# A minibinder at the surface of KhpA

The target was the RNA-binding protein KhpA.

Target sequence: MSDLHLEELIVSLVKPLVDHPDDVQVFKEENPERIMFRLSVNREDTGKIIGKKGRTARAIRSVVFAAGAQSSKKVQLEIAD

Starting binder sequence: NSEIEAEEAGLSEEEKERRRELRVEAIERLAKVLKYMPEDKRLKAAFEEILVGMKIPPEEAKRRAKELLEIAENQ

Structure prediction before any mutation:
């Protein structure tokens, strides 16, 4: 099974939320216990992916967590400053 | 949709079409997640919030999230 689908999922969910979709990047960091995805967006778009009261970011994390439930490792998403 | 129209005011038709395609791809990816987890009620609320983030009005976001659940149930 491949975790490559999770990078594509994150990118696909975030691009329509932002004004600068070409600046959206996802970096994967992996060790034996976990896979960390680091989301980077244009600085002007940070608030758009967080959303009111953080609801948008929380929703994105929930979807990624659910999609990652089949992974043998713990899957986490970090939203970069 | 008036929020999308306002956000895209001043964009070329090519740029509007590109943004529309991004929204379609996101919705398709959300539907695929439901296939793995069709009974997770928390995902419906999460889909609604992501759709609202795309500037889809809340009532339409509820309807579209329900449609995604119906598609997943029908395989």

All structures and outcomes here were computed, and none has been confirmed by experiment.

## The margins and the third helix

The first mutant carried the binder swaps E21R and L51M, and it scored above the starting design. Neither position 21 in helix 2 nor position 51 in helix 3 held a steady contact with the target, before or after. One swap reversed a charge and the other made a hydrophobic side chain more flexible, but the contacts did not explain the result. This mutant became the running best.

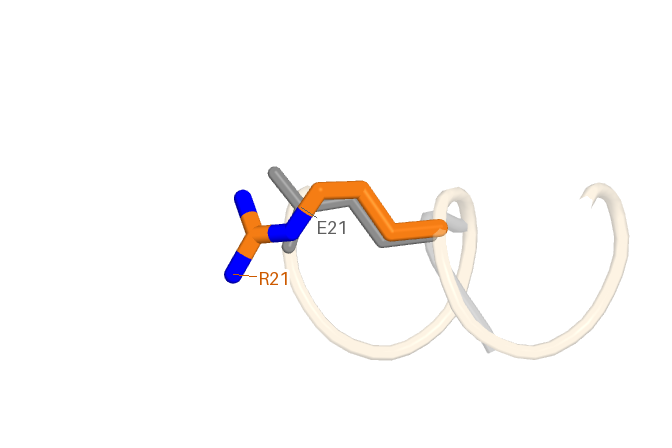
The binder's E21R swap, with no target residue near enough to draw; close-ups show old side chains in gray, new ones in orange and target residues in blue. Dashes in these pictures mark polar contacts in a single prediction; only those that persist from model to model count as bonds in the text.

A46I and E49G, both in helix 3, gave a predicted loss and were dropped. I46 kept alanine's contact with target A59 and reached target S62. E49 had rested against target R55, whereas glycine only grazed that area. Binder E48 formed a salt bridge with target R55, but binder L43 and F47 lost target A66 and V63, respectively. Added bulk at 46 or a helix-loosening glycine at 49 may have changed how the helix sat.

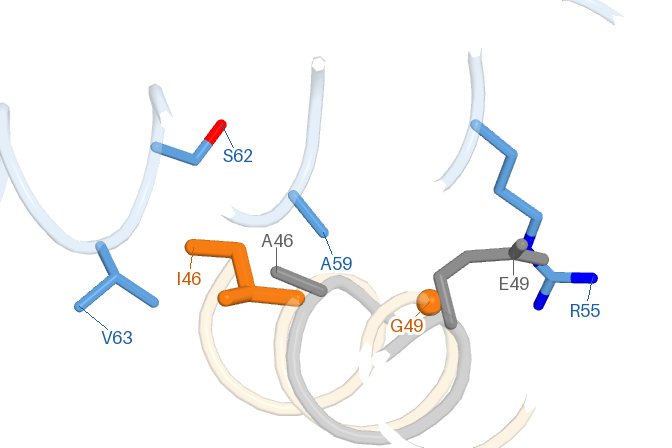
A46I and E49G beside target R55, A59, S62 and V63.

## The middle of the second helix

With R29Y in helix 2 and M51K in helix 3, the design scored far below the running best. R29 had lain along target E8, L9 and S12, with a salt bridge to the glutamate and a hydrogen bond to the serine. Tyrosine covered the same residues and reached target L4, but offered only a hydrogen bond to target E8 in place of those polar links. Position 51 stayed clear of the target, though a charge there could have disturbed the binder's own packing. This mutant could not separate the two effects.

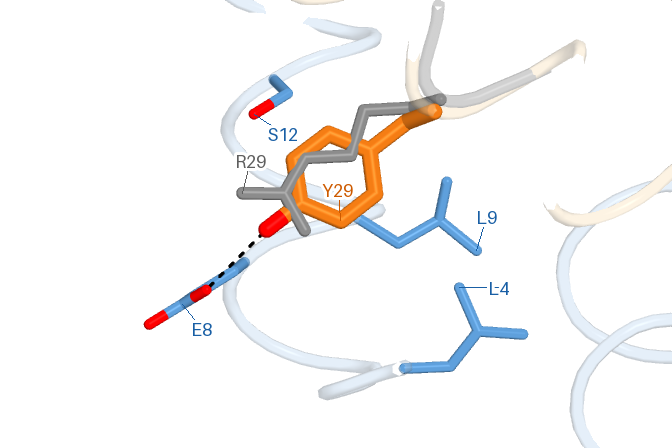
R29Y with target L4, E8, L9 and S12.

I4E in helix 1 and A26I in helix 2 made a much poorer predicted binder. I4 had made no steady target contact, while the small methyl group of A26 had fitted against target L13 and P16. The mutant could not be placed reliably on the target, so its contacts were unknown. Crowding by the branched isoleucine was a plausible cause, although I4E could also have contributed.

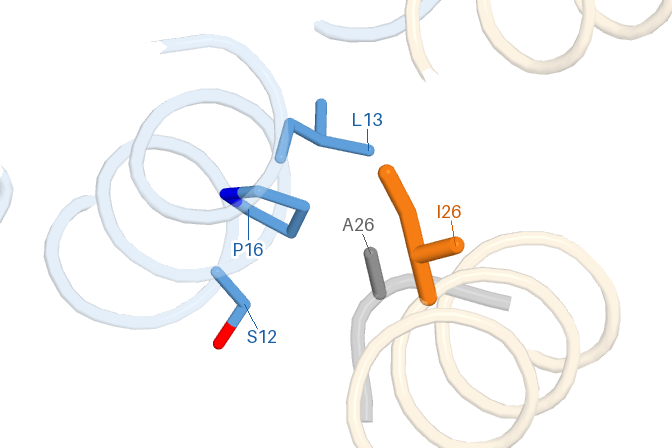
A26I with target S12, L13 and P16.

The mutant with E7A in helix 1 and L30M in helix 2 outperformed the running best in silico. E7 had placed a negative charge near target D19, and alanine removed that likely repulsion. Binder R19 now also leaned against this aspartate. L30 had touched target L13 and V63, whereas M30 kept only the leucine, and binder R29 lost its hydrogen bond to target S12. Charge relief or a better fit of the flexible methionine may have outweighed those losses. Both swaps were carried forward.

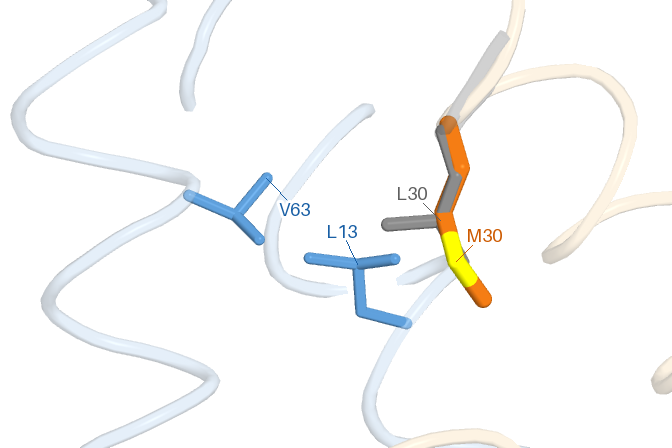
L30M near target L13 and V63.

## The loop and the neighboring hydrophobic patch

L34A in helix 2 and M37S in the following loop brought a predicted gain. Position 34 had no steady target contact in either form. M37 had lain against target A66 and A69; the smaller serine stayed against target A66 and added a hydrogen bond to its backbone. Along helix 2, binder E25, R29 and V33 gained packing with target S12, E8 and V63, respectively, while binder R19 and Y36 lost theirs with target D19 and L4. The smaller side chains may have let the helix settle differently. This mutant became the running best.

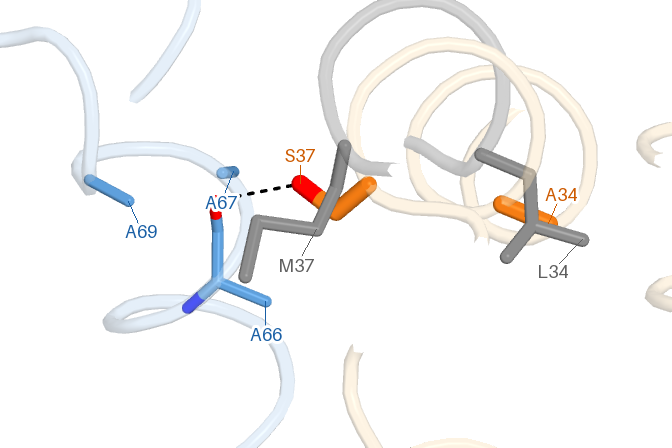
M37S and L34A with target A66, A67 and A69.

V24E and K32E, both in helix 2, scored level with the running best and were not kept. Neither original residue had engaged the target steadily. E24 remained out of contact, E32 only brushed target M1, and binder R29 lost its packing against target S12. These peripheral positions seemed to tolerate the added negative charge.

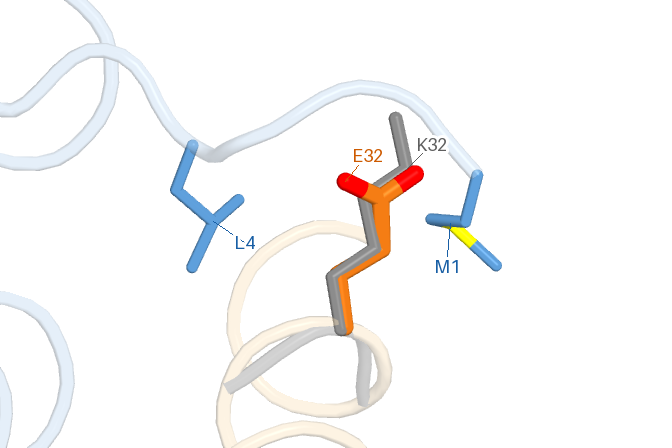
K32E with target M1 and L4.

A large predicted loss followed M30I in helix 2 and F47W in helix 3. I30 still touched target L13, as methionine had, but W47 lost the contact that phenylalanine had made with target V63. Binder I50 and R29 also lost packing with target L13 and E8, respectively, although binder V33 gained target A66. The larger indole may not have fitted where the phenyl ring had, or isoleucine's branching near the backbone may have upset the packing between helices.

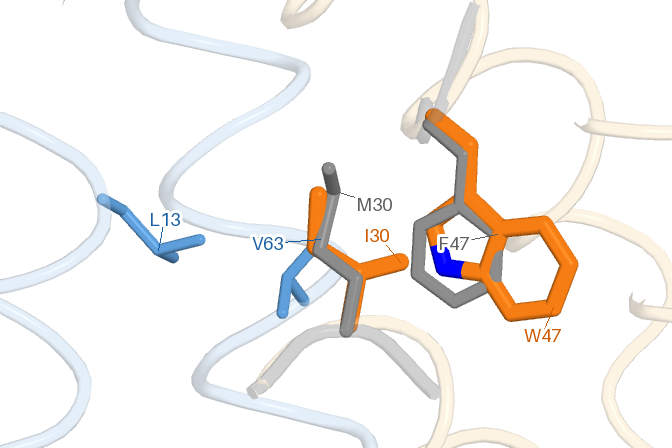
M30I and F47W near target L13 and V63.

S2N in helix 1, paired with the loop reversion S37M, made no appreciable predicted difference. Position 2 stayed out of contact. Methionine gave up the hydrogen bond to the backbone of target A66 and again touched both target A66 and A69. The hydrogen bond therefore looked dispensable, which cautioned against crediting serine alone for the earlier gain. The running best retained S2 and S37.

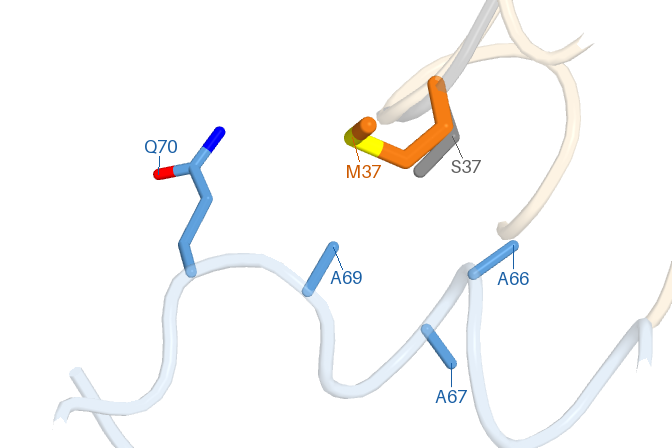
S37M beside target A66, A67, A69 and Q70.

The helix 2 mutant A26I with V33W underperformed badly in silico. A26 had sat against target P16, but isoleucine met target S12 and L13 instead. V33 had fitted among target L9, V63 and A67, and tryptophan lost the last of these. Binder L22 and R23 parted from target P21 and P16, respectively, and binder E25 lost its hydrogen bond to target S12. Losses spread along the helix suggested that extra bulk at one or both sites had pushed it out of its close fit.

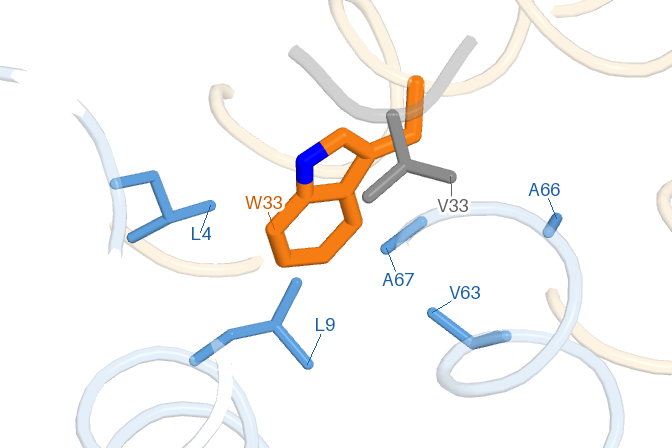
V33W among target L4, L9, V63, A66 and A67.

## The binding faces of the second and third helices

E25K in helix 2 and L43I in helix 3 yielded a comparable predicted binder, and neither was kept. E25 had contacted target S12 and hydrogen-bonded to it, whereas lysine only skimmed it. L43 had nestled against target V63 and A66, which isoleucine scarcely reached. Binder Y36 gained a contact with target L4. Either the weakened contacts mattered little or the new one made up for them.

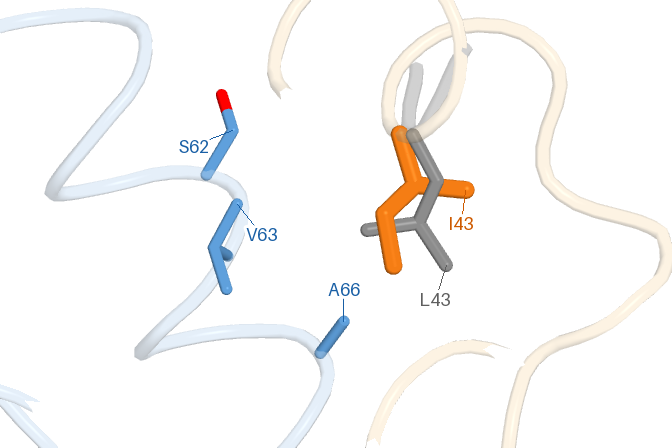
L43I with target S62, V63 and A66.

Combining L22I and R29Y in helix 2 left the prediction essentially unchanged, and the running best stood. I22 preserved leucine's contacts with target K15, P16 and P21, although binder R23 lost target P16. Y29 exchanged the salt bridge to target E8 for a hydrogen bond and extended its packing to target L4 and L9. Since tyrosine was tolerated here, M51K became the likelier cause of the earlier large loss with R29Y, though the surrounding sequences differed.

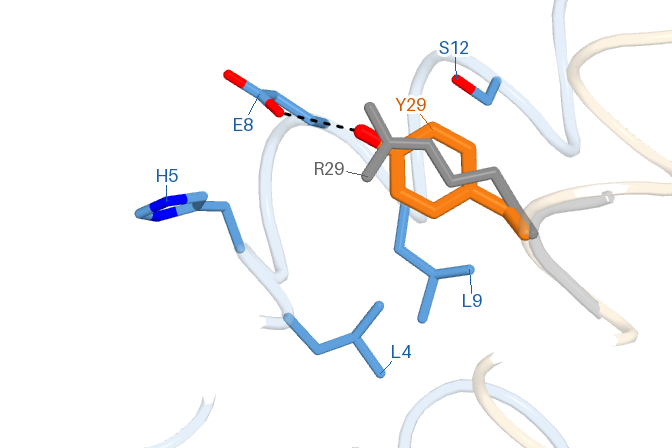
R29Y beside target L4, H5, E8, L9 and S12.

M30V in helix 2 and I50M in helix 3 scored below the running best. The shorter V30 touched target V63 in place of target L13. M50 kept isoleucine's contacts with target L13, A59 and I60 and stretched to target L17. Elsewhere, binder R29 gained target L9, binder V33 traded that leucine for target A66, binder F47 lost target V63, and binder S37 lost its hydrogen bond. Both mutants with a beta-branched residue at 30 had now fared poorly, hinting at a shape preference, but each had carried a second swap.

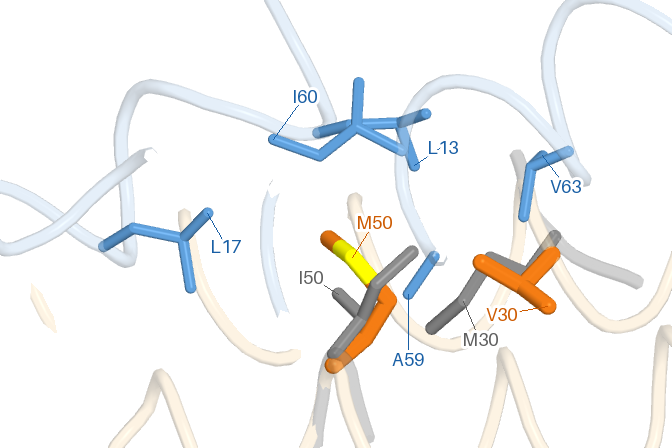
I50M and M30V with target L13, L17, A59, I60 and V63.

E25T and A26M, neighbors in helix 2, made a poorer predicted binder. Threonine lost glutamate's hydrogen bond to target S12 and hardly reached it. M26 kept target P16 and spread onto target S12 and L13, yet binder R23, R29 and I50 lost packing with target P16, E8 and L13, respectively. As in the A26I mutants, a larger residue at 26 accompanied a loss, probably because there was little room for it.

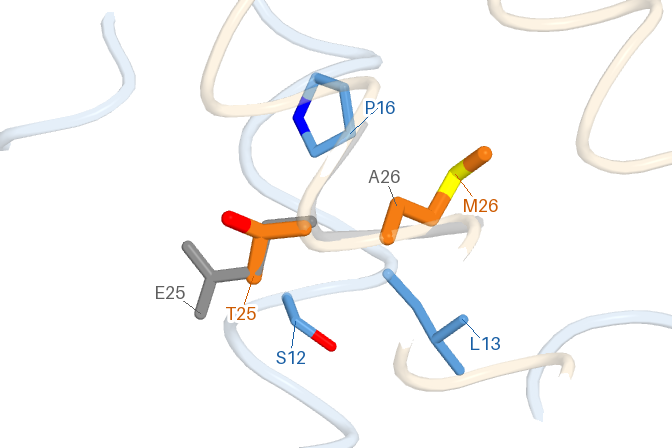
A26M and E25T near target S12, L13 and P16.

The helix 3 swaps R42N and I50V performed on a par with the running best in silico and were not adopted. R42 had only grazed target S62, and asparagine made no steady contact. Valine, a carbon shorter than isoleucine, kept target A59 but lost target L13 and I60, while binder V33 gained target A66. Position 50 apparently tolerated a somewhat smaller hydrophobic side chain.

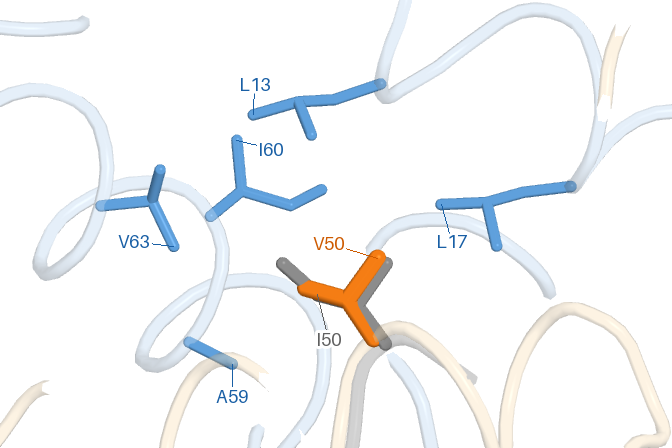
I50V with target L13, L17, A59, I60 and V63.

## The interface rim and the positions within it

R18N in helix 2 and M54K in helix 3 produced a large predicted loss. Asparagine gave up the salt bridge between R18 and target D22. M54 had rested on target P16; lysine touched both target P16 and L17, bringing a charge to a nonpolar surface. Binder R23 and A26 both lost target P16, and binder E25 lost its hydrogen bond to target S12. The missing ion pair, the cost of shielding lysine from water, or both could have been responsible.

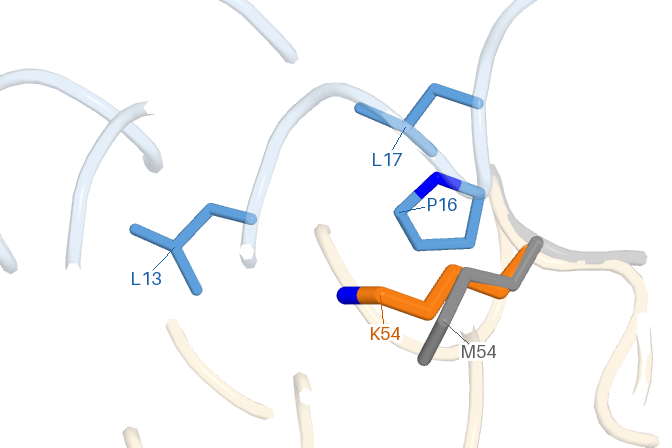
M54K beside target L13, P16 and L17.

With R19F and V33E, both in helix 2, the mutant scored far below the running best. R19 had donated a hydrogen bond to the backbone of target D19, which a phenyl ring cannot do. V33 had sat among target L9, V63 and A67, whose side chains offer nothing to stabilize a carboxylate. No dependable bound arrangement emerged, so both explanations rested on the earlier structure.

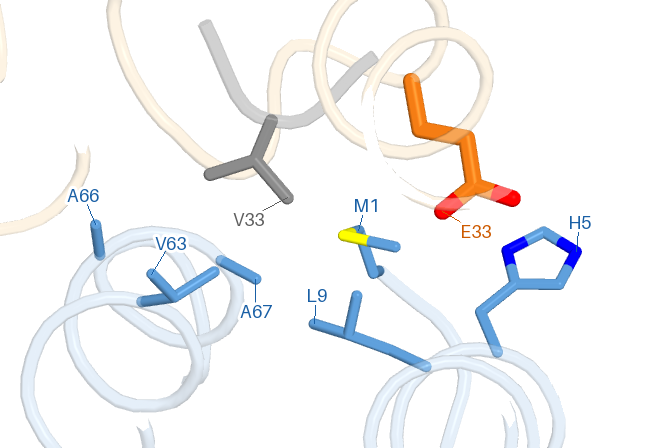
V33E laid onto the earlier design's pose, with target M1, H5, L9, V63, A66 and A67.

E25V in helix 2 and I50V in helix 3 gave neither a predicted gain nor a loss, and were left behind. V25 lacked glutamate's hydrogen bond and made only glancing contact with target S12. V50 again kept target A59 while losing target L13 and I60, and binder K32 and Y36 gained contacts with target L4. The result supported the view that neither the hydrogen bond at 25 nor the full reach of I50 was essential.

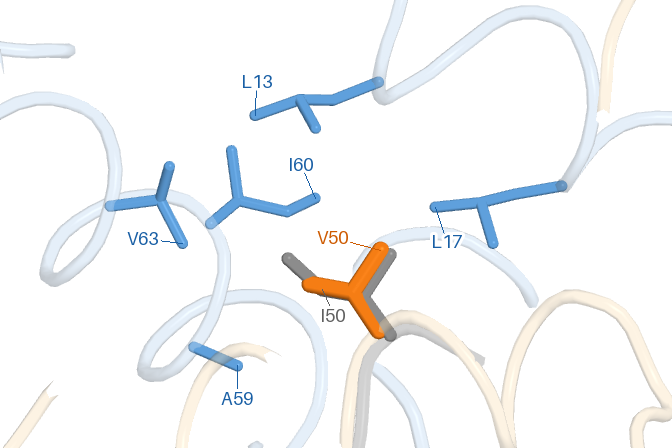
I50V near target L13, L17, A59, I60 and V63.

K32E in helix 2 and D40S in the loop scored about the same as the running best and did not replace it. Position 32 made no steady target contact with either charge. Serine lost the contact between D40 and target A66, and binder R29 lost its packing against target S12, apparently at little cost.

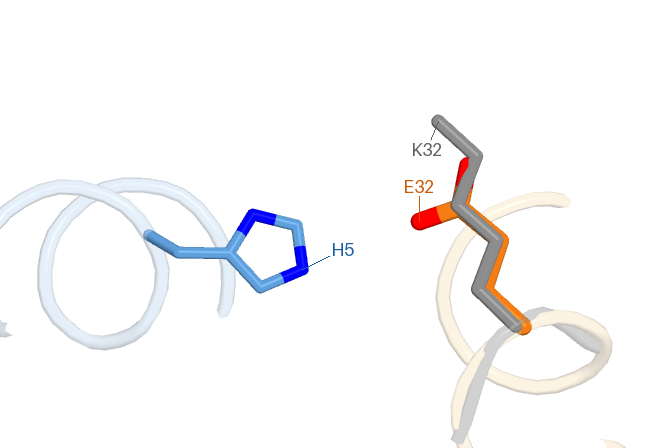
K32E with target H5.

## The interface as a whole

The best design overall was the mutant that introduced L34A and M37S, on top of E21R, L51M, E7A and L30M. It was a far better predicted binder than the starting design, and its interface was modelled with confidence.

Final binder sequence: NSEIEAAEAGLSEEEKERRRRLRVEAIERMAKVAKYSPEDKRLKAAFEEIMVGMKIPPEEAKRRAKELLEIAENQ

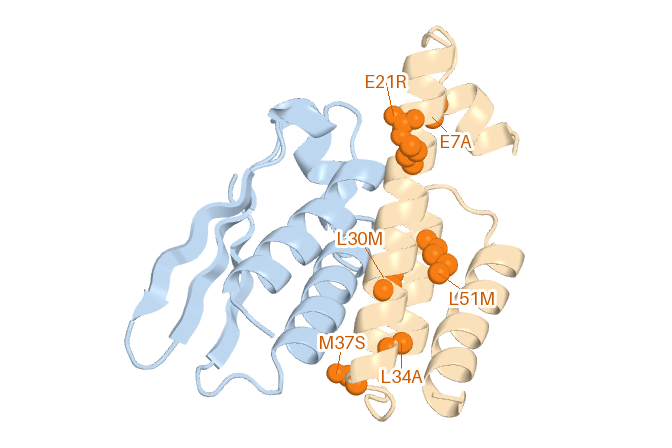
The whole final complex, with the target in pale blue, the binder in pale orange and side chains that differ from the start as orange spheres.

The predictions favored a closely fitted hydrophobic face, built from binder helices 2 and 3, over target L9, L13, P16, A59, I60 and V63. On the binder, that meant a small alanine at 26, methionine at 30, a compact valine at 33, alanine at 46, phenylalanine at 47 and a nonpolar methionine at 54. Leucine or isoleucine served at 22 and 43, and isoleucine or valine at 50.

Around that face, the favored design paired binder R18, R29 and E49 with the opposite charges of target D22, E8 and R55. Binder R19 hydrogen-bonded to the backbone of target D19, and binder position 7 was uncharged. The binder tolerated tyrosine at 29, serine or methionine at 37, and changes at 24, 25, 32, 40 and 42.

Because the swaps came in pairs, preferences at single positions remained inferences. Within that limit, the predictions disfavored bulk at binder positions 26, 33, 46 and 47, beta branching at 30, glycine at 49, charge at 33, 51 or 54, and removal of the arginines at 18 and 19.